# Editing a nanobody against a PadR-family protein

The target was the bacterial Transcription regulator PadR N-terminal domain-containing protein.

Target sequence: MWWDDSALLGEFEQLVLLALLRLGSGAYGAAIRREIEARAGRRLSTSMAYVTLQRLEAKGLVCSYVGDPTRSRGGRRRKHYLMHDAGRRALVRACRTFTAMAEGLEPELTGAHDA

Starting nanobody, numbered sequentially rather than by an antibody scheme: QVQLQESGGGLVQAGGSLRLSCAVSGSSVSDITMDWYRQAPGKQRELVASLSIYGITTYADSVKGRFTITRDNAKNTVYLQMNSLKPEDTAVYYCHAVMIPGANSRKAYPYWGQGTQVTVSS

Computed backbone of the complex, before any changes:
């Protein structure tokens, strides 16, 4: 069965989903930006992270909640994102596809084979 | 409805240990993301530890290596083991859960416990 365009993940969408997986329920735009920058060494704007999260949410691949109510007055309201099961399935398929295509090529593809 | 009940708070001397429990009803702990937050007097509530439905844990930098979040599916309970406690860890600790919606919804549902006081004396 061929995937339609709504099921395909772009490279940055995959990075955002991976960051969500690492961050758990603490994931909001700036946190996702920081995680990607720290792990992948890519500079990106908070607006790029936010636009990508909105796109993933529109596709049903992530879900969100507003971080209010808190037990105390004045709790900050941030939109927190979590990976939906559909997003996990899409990410797993993308990772399997990349791994299958990269099989046997790891020495050439991973410039950090110094260990 | 998901309900969360914390227990295990109390007074402990610096360097000591304490284990918090969060009993969950209305859902299985394996189907929800479970977190611990804390709020010290005069400060904003902060995330301390998170355990995803996929078993991935995250920790605030201030507690890494000292605190461990775990779950027990048979008891439907989440724990926060707190070791090497410091006076700075004094706070009300809250259990927090997020239910992932079904396929046709994009809105997750957060739930809070009532909180349990942890006081670390020097």
């Amino acid at each position: 069965m061929w995937w339609d365009d709504s099921a395909l993940l772009g490279e940055f969408e995959q990075l955002v989903l991976l960051a969500l997986l690492r961050l758990g329920s603490g994931a909001y735009g700036a946190a996702i930006r920081r995680e990607i920058e720290a792990r992948a060494g890519r500079r990106l704007s908070t607006s790029m992270a936010y636009v990508t999260l909105q796109r993933l949410e529109a596709k049903g691949l992530v879900c969100s909640y507003v971080g209010d109510p808190t037990r105390s007055r004045g709790g900050r309201r941030r939109k927190h994102y979590l990976m939906h099961d559909a997003g996990r399935r899409a990410l797993v398929r993308a990772c399997r596809t990349f791994t299958a295509m990269a099989e046997g090529l790891e020495p050439e593809l991973t410039g950090a084979h110094d260990a | 409805q998901v309900q969360l009940q914390e227990s295990g708070g109390g007074l402990v001397q610096a360097g000591g240990s304490l284990r918090l429990s969060c009993a969950v009803s209305g859902s299985s702990v394996s189907d929800i993301t479970m977190d611990w937050y804390r709020q010290a007097p005069g400060k904003q509530r902060e995330l301390v530890a998170s355990l995803s439905i996929y078993g991935i844990t995250t920790y605030a930098d201030s507690v890494k290596g000292r605190f461990t979040i775990t779950r027990d599916n048979a008891k439907n309970t989440v724990y926060l083991q707190m070791n090497s406690l410091k006076p700075e860890d004094t706070a009300v600790y809250y259990c927090h859960a997020v239910m992932i919606p079904g396929a046709n919804s994009r809105k997750a549902y957060p739930y809070w416990g009532q909180g349990t006081q942890v006081t670390v004396s020097s």

Every verdict on binding is a prediction drawn from a modelled interface, with structures and outcomes alike computed rather than measured.

## Y54→R/I100→V/K107→R/A108→R

The first candidate, Y54→R/I100→V/K107→R/A108→R, was predicted to weaken binding greatly, so the starting design remained the reference, the best design so far. In that design, Y54 in CDR2 lay against target L21 and R88. In CDR3, I100 rested on target C63, L82 and H84, K107 grazed S64, and A108 paired its backbone with S64 beside Y65. The candidate could not be placed reliably. An arginine facing target R88 may have been repelled, but no edit could be singled out.

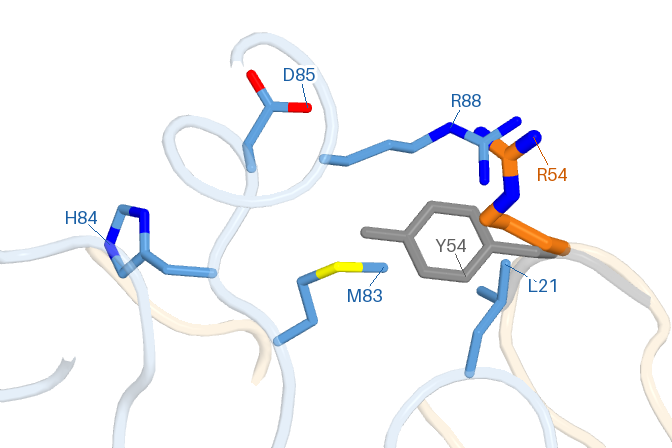
Y54→R laid onto the earlier design's pose near target L21, D85 and R88, with the old side chain gray, the new one orange and target residues blue. Each close-up shows one of several predicted models, with close polar atoms joined by dashes; the discussion ignores those that don't recur across predictions.

## Y54→F

Y54→F was predicted to strengthen binding and became the reference. Without the hydroxyl, the ring kept target L21 and R88 and also packed against M83 and D85. Binder T58 gained contact with target R22, while hydrogen bonds from binder S50 to S25 and binder P101 to H84 disappeared. A plain aromatic ring probably settled more easily among the nonpolar parts of these residues, having no polar tip to satisfy.

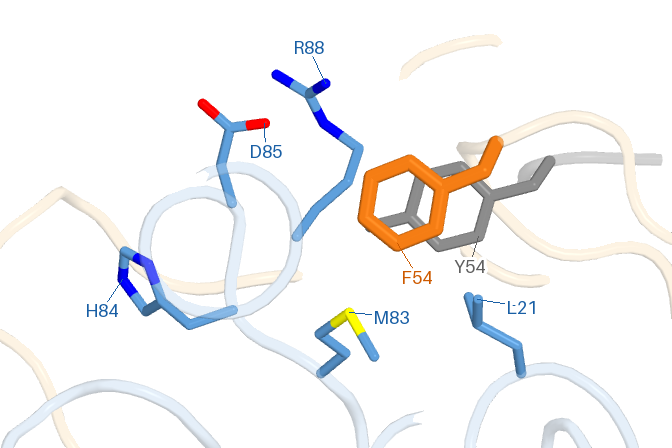
Y54→F among target L21, M83, D85 and R88.

## I32→N/T33→N/A103→P/Y109→T

With I32→N/T33→N/A103→P/Y109→T, the nanobody was expected to be a stronger binder, and all four edits were carried forward. Positions 32 in CDR1 and 109 in CDR3 had no lasting target contact before or after. N33 leaned on target L82 as threonine had, and P103 only brushed H84, like alanine. Elsewhere, binder T58 traded packing on target R22 for a hydrogen bond to its backbone, binder P101 regained its bond to H84, and framework W112 bonded to target D68. Proline may have steadied CDR3, but the edited residues' own contacts did not explain the gain.

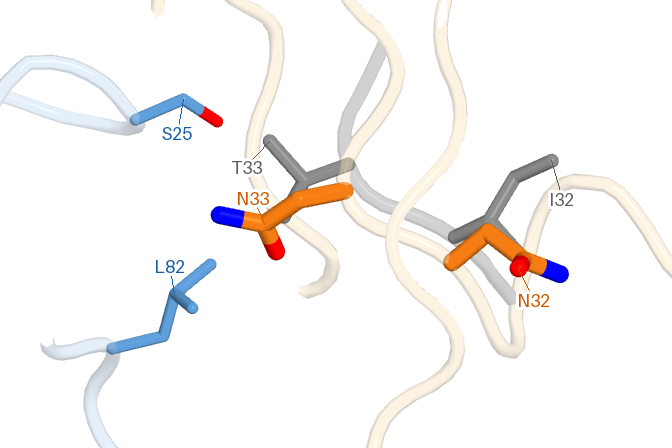
T33→N and I32→N with target S25 and L82.

## D35→E/F54→S/A108→K/P110→L

D35→E/F54→S/A108→K/P110→L was expected to be a much weaker binder and was set aside. No dependable complex emerged. In the reference, D35 in CDR1 hydrogen-bonded to target S25, F54 covered the patch around L21, and A108 and P110 in CDR3 lay against Y65. Losing the ring or crowding the target's S64–Y65 strand with longer side chains could each have contributed.

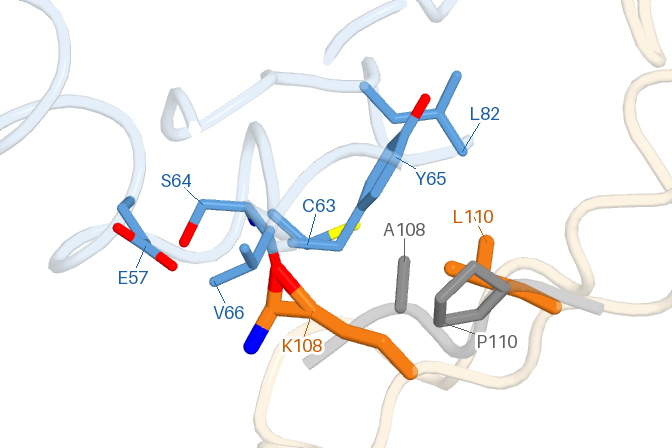
A108→K and P110→L beside target S64, Y65 and V66.

## N33→G/S50→R/I100→T/K107→Y

A large weakening of binding was predicted for N33→G/S50→R/I100→T/K107→Y, and the reference stood. G33 lost target L82, while T100 gave up C63 and hardly reached L82. In CDR2, R50 kept a hydrogen bond to target S25 and added contacts with G24 and the L23 backbone. Y107 only skimmed the target. The new contacts apparently could not offset the thinner nonpolar cover over L82, though arginine's bulk may itself have been a burden.

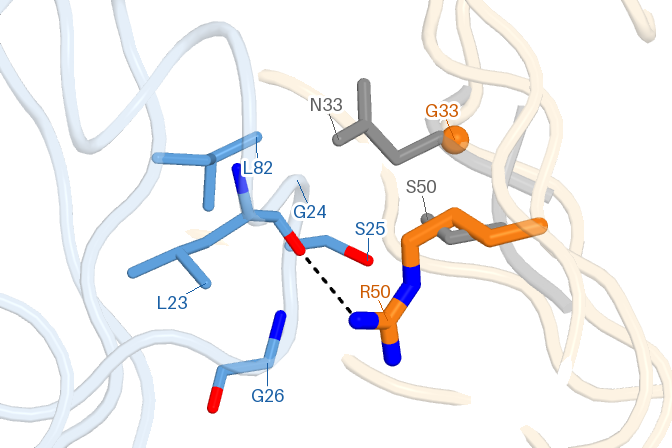
S50→R and N33→G near target L23, G24, S25 and L82.

## F54→L/R106→N/K107→F/A108→I

F54→L/R106→N/K107→F/A108→I was predicted to weaken binding severely and was dropped. Its position on the target was too uncertain to yield new contacts. Besides removing the ring at 54, it rewrote the CDR3 stretch in which R106 lay against target E57 and both R106 and A108 formed backbone hydrogen bonds with S64. Such pairing depends on loop shape, which the new side chains may have disturbed.

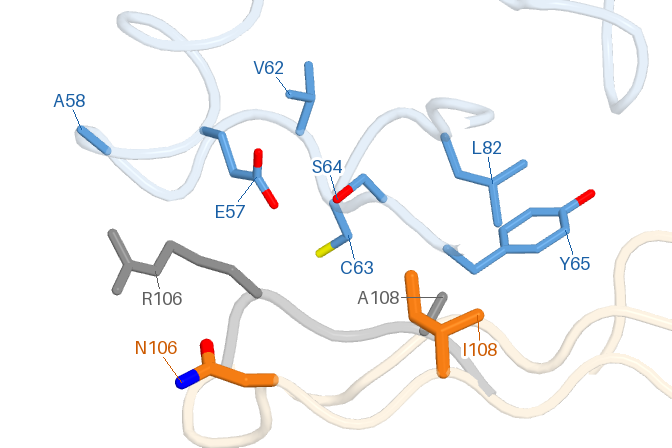
A108→I and R106→N near target E57, S64 and Y65.

## I56→V/M99→K/I100→F/S105→G

I56→V/M99→K/I100→F/S105→G was expected to be a stronger binder and took over as the reference. V56 in CDR2 kept target L21. In CDR3, F100 kept target C63 and L82, position 99 stayed clear of the target, and position 105 still just grazed H84. Binder N33 switched from target L82 to a hydrogen bond with S25, while binder P101 lost its bond to H84 and A108 its packing on Y65. The broader phenylalanine plausibly covered the nonpolar strand surface better, but it was not tested alone.

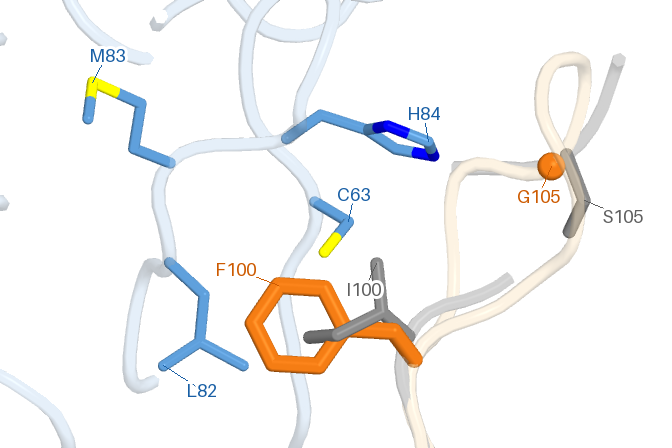
I100→F and S105→G near target C63, L82 and H84.

## F54→W

F54→W was predicted to leave binding about the same, so phenylalanine stayed. Tryptophan retained target L21, M83, D85 and R88 and extended to H84, which also gained a hydrogen bond from the backbone of binder G105. The site seemed to have room for a larger aromatic ring without rewarding it.

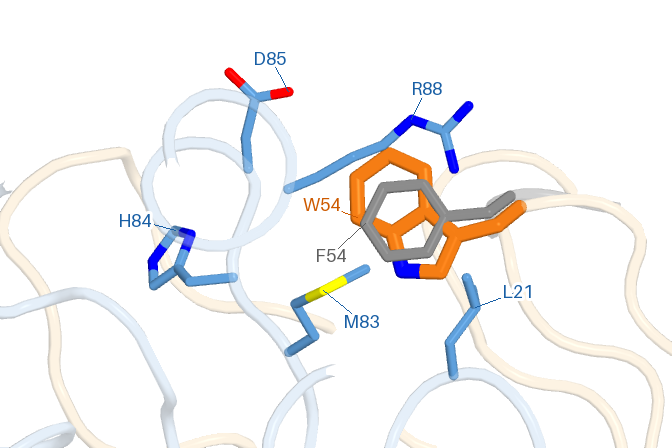
F54→W among target L21, M83, H84, D85 and R88.

## D35→Y/F54→Y/T58→P/F100→Y

The candidate carrying D35→Y/F54→Y/T58→P/F100→Y was expected to be a far weaker binder and was not kept. Y35 replaced a hydrogen bond to target S25 with packing on G24 and S25, and P58 in CDR2 lost the bond to the R22 backbone. Y54 bonded to the target backbone from M83 to D85 but left L21, while Y100 added a bond to the M83 backbone. Binder S50, V56 and H96 also lost contacts. The new hydrogen bonds seemingly came at the expense of the wider fit.

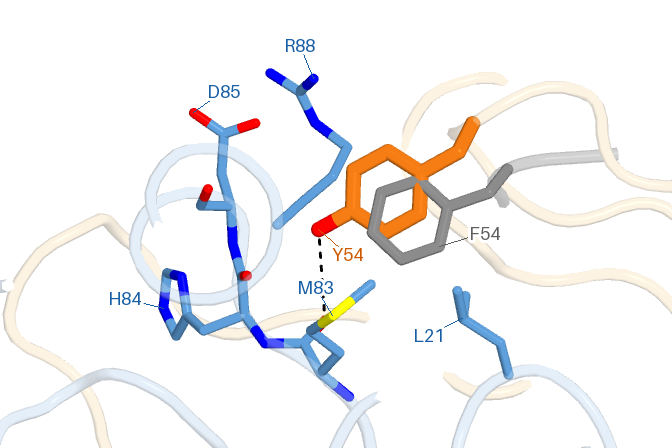
F54→Y with target L21, M83, H84, D85 and R88.

## F54→P

Binding was predicted to weaken with F54→P, which was discarded. Proline lost target L21, M83 and D85 and scarcely reached R88, and nearby binder V56 also left L21. A new salt bridge from binder K107 to target E57 did not make up for this. As a lone edit, it supported the value of a large ring at 54, although proline may also have bent CDR2.

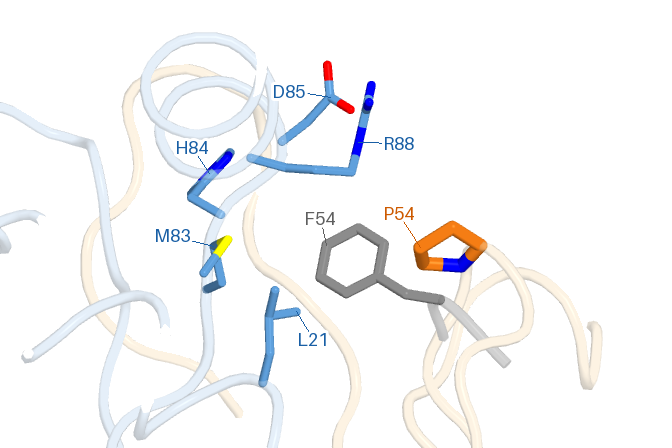
F54→P near target L21, M83, D85 and R88.

## V56→Y/G102→S/G105→I/P110→F

V56→Y/G102→S/G105→I/P110→F was predicted to weaken binding sharply, leaving the reference in place. Y56 still met target L21, and F110 spread from Y65 to G67 and D68. However, S102 lost the backbone hydrogen bond that glycine had made to target H84, and I105 lost touch altogether. Binder F54 left L21, and binder R106 lost its bonds to the E57 and A58 backbone. The glycines may have permitted a CDR3 shape that larger residues could not adopt.

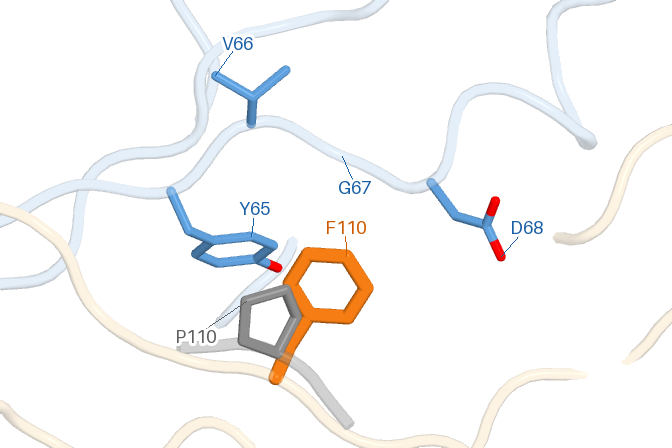
P110→F alongside target Y65, G67 and D68.

## V56→I

Restoring isoleucine with V56→I made essentially no difference to predicted binding, and valine was retained. Both branched, nonpolar side chains packed on target L21. Binder K107 gained a salt bridge to target E57 and a hydrogen bond to S64, without evident benefit. This suggested that the earlier I56→V edit had contributed little to its candidate's improvement.

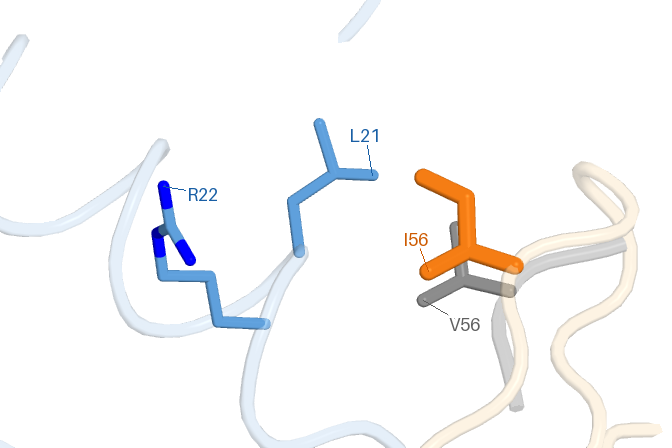
V56→I beside target L21 and R22.

## N33→S/D35→N/R106→L/P110→L

N33→S/D35→N/R106→L/P110→L was expected to be a much weaker binder and went no further. No trustworthy arrangement was found for it. In the reference, N33 and D35 both hydrogen-bonded to target S25, P110 rested on Y65, and R106 bonded to the backbone of E57 and A58. Leucine lacks arginine's hydrogen-bonding tip, which offered one possible cause among the four edits.

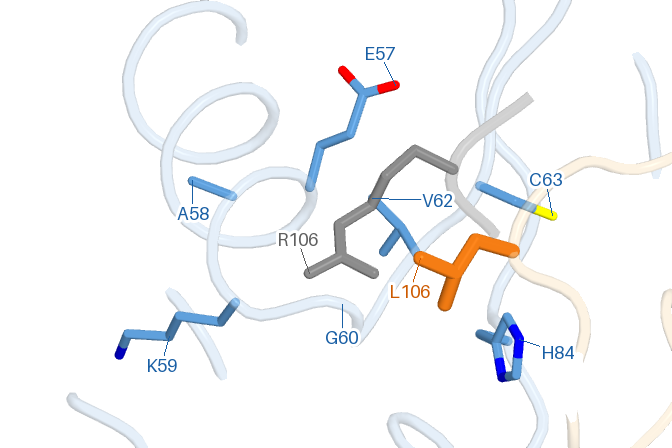
R106→L near target E57, A58 and G60.

## V98→L

On its own, V98→L in CDR3 was predicted to weaken binding, so valine remained. Leucine packed on the same target residues, Y65 and L82. Binder S50 and P101 gained hydrogen bonds to target S25 and H84, respectively, and binder R106 lost contact with G60. These contacts did not clearly explain the result, though the longer side chain may have fitted a snug space less well.

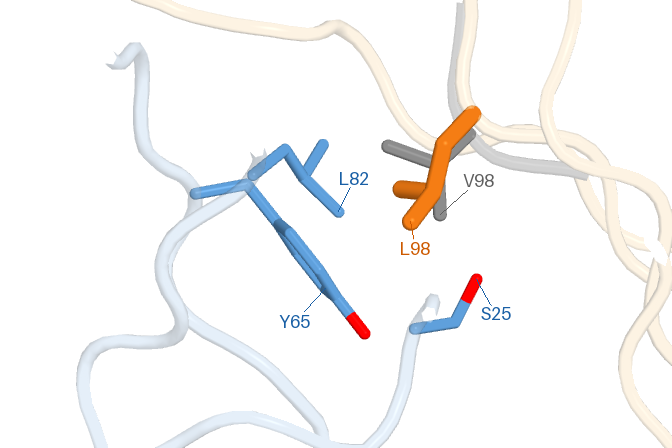
V98→L near target Y65 and L82.

## N33→V/D35→L/F100→Y/A108→V

For N33→V/D35→L/F100→Y/A108→V, binding was predicted to weaken greatly, and the reference held. The candidate had no reliable placement. Valine and leucine could not supply the side-chain hydrogen bonds that N33 and D35 had offered target S25. The other edits put a hydroxyl on the ring covering target C63 and L82 and added bulk where the binder's backbone paired with S64, so the cause remained unresolved.

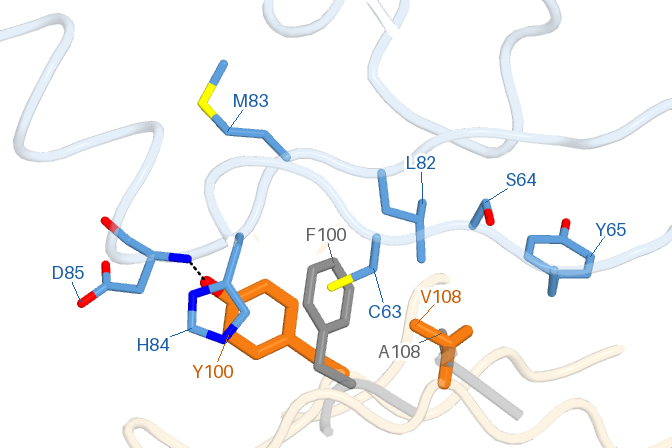
F100→Y and A108→V near target C63, S64, Y65 and L82.

## N33→L/V56→I/V98→I/F100→T

N33→L/V56→I/V98→I/F100→T was expected to be a far weaker binder and was passed over. L33 pressed against target G24 and S25 instead of hydrogen-bonding, and T100 lost C63 and only brushed L82. I56 and I98 kept their partners, while binder A108 gained target Y65 and binder H96 lost it. Since V56→I had been neutral alone, the other edits were likelier causes, particularly the small polar threonine on a nonpolar surface.

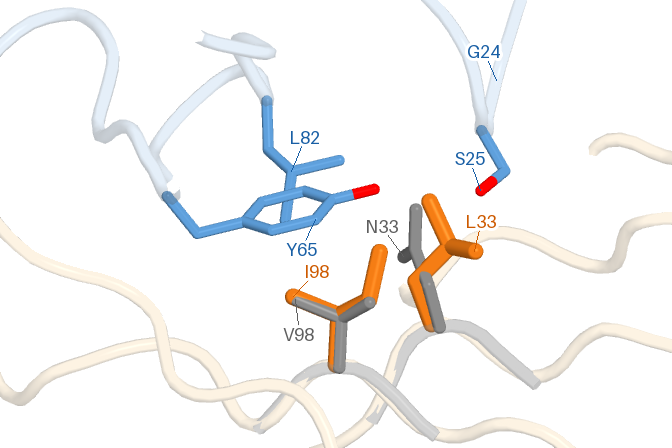
V98→I and N33→L with target G24, S25, Y65 and L82.

## N33→D/D35→Y/S50→A/F100→T

A steep weakening of binding was predicted for N33→D/D35→Y/S50→A/F100→T, and none of its edits was adopted. All three edited positions around target S25 stopped hydrogen-bonding to it: D33 turned to L82, A50 lost contact, and Y35 packed on S25 while bonding to the G26 backbone. T100 left target L82 and hardly met C63. The polar network and the nonpolar cover were thus disrupted together, and either could have accounted for the loss.

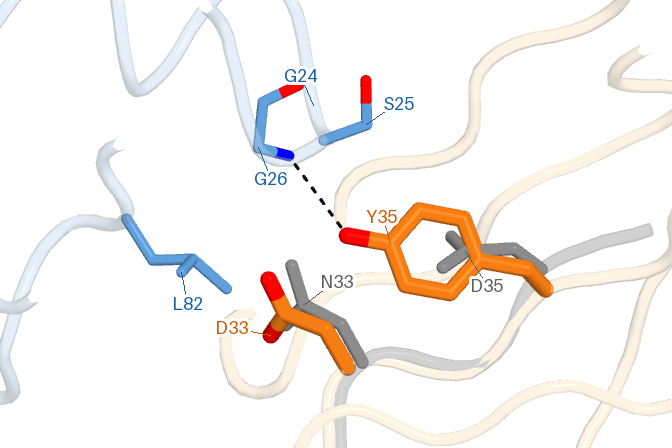
D35→Y and N33→D near target S25, G26 and L82.

## F54→Y/V56→I/F100→I/P103→S

F54→Y/V56→I/F100→I/P103→S was expected to be a weaker binder, so the reference was unchanged. Y54 again bonded to the target backbone from M83 to D85 while losing L21. I56 and I100 kept their target partners, and S103 grazed H84 as proline had. The result agreed with the earlier preference for phenylalanine at 54, although the edits at 100 and 103 may have shared the cost.

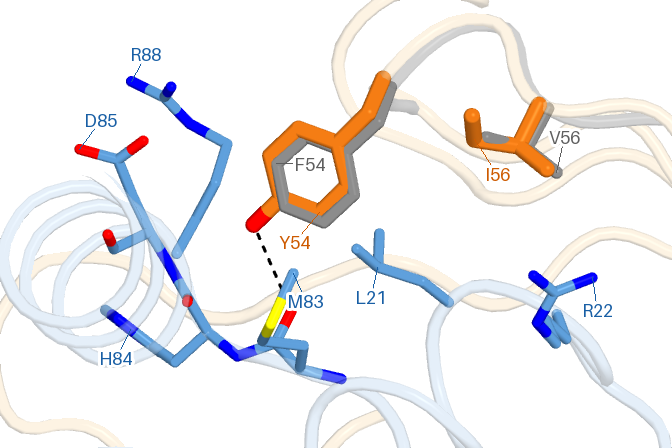
F54→Y and V56→I near target L21, M83, H84, D85 and R88.

## P101→L

P101→L in CDR3 was predicted to weaken binding and was not retained. Proline had packed on target C63, whereas leucine made no lasting contact. Binder G102 lost its hydrogen bond to target H84, though G105 gained one, and binder R106 lost its bonds to the E57 and A58 backbone. These spreading effects suggested that proline's rigid ring helped position the loop.

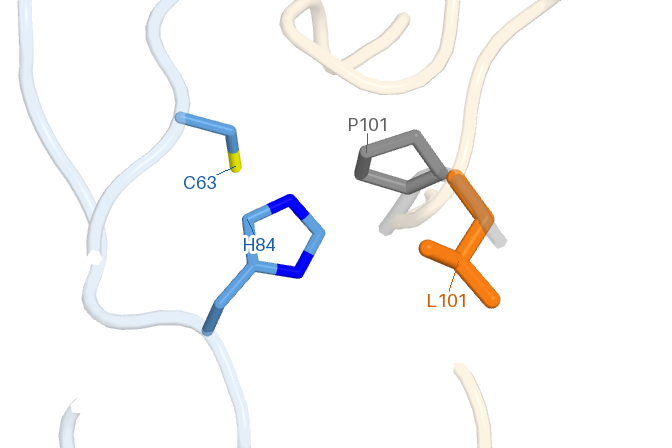
P101→L near target C63 and H84.

## The final design

The best design was the candidate that introduced I56→V/M99→K/I100→F/S105→G, on top of Y54→F and I32→N/T33→N/A103→P/Y109→T. It was expected to be a far stronger binder than the start, and its interface was modelled with confidence.

Final sequence: QVQLQESGGGLVQAGGSLRLSCAVSGSSVSDNNMDWYRQAPGKQRELVASLSIFGVTTYADSVKGRFTITRDNAKNTVYLQMNSLKPEDTAVYYCHAVKFPGPNGRKATPYWGQGTQVTVSS

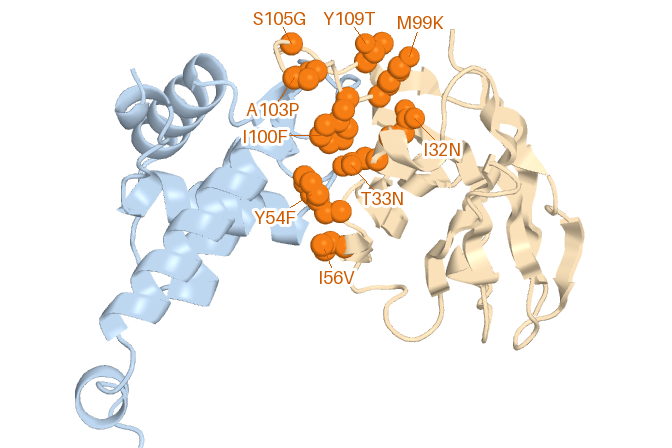
The whole final complex, with the target pale blue, the binder pale orange and side chains that differ from the start as orange spheres.

## What the predictions favored against this target

The clearest preference was for an aromatic ring at binder position 54, against target L21, M83, D85 and R88. Phenylalanine and tryptophan did about equally well, while tyrosine and proline did worse. Next to it, valine or isoleucine at 56 suited target L21.

On the target's strands, the predictions favored compact V98 against Y65 and L82, P101 against C63, and a sizeable nonpolar residue at 100, where the best design had phenylalanine. Binder H96 and P110 also rested on Y65. With less direct support, they favored keeping G102 bonded to target H84, R106 reaching E57 and A58, and a small A108 paired with S64. Around target S25, the best design used small polar side chains, N33, D35 and S50, with T58 bonding to the nearby R22 backbone.

Single edits argued against proline at 54 and leucine at 98 or 101. Combined edits also cautioned against threonine at 100, bulky residues facing target S25 or at binder position 108, and replacing the CDR3 glycines. Added hydrogen bonds or salt bridges did not by themselves improve predicted binding, and mattered less, it appeared, than preserving the nonpolar packing and the shape of CDR3.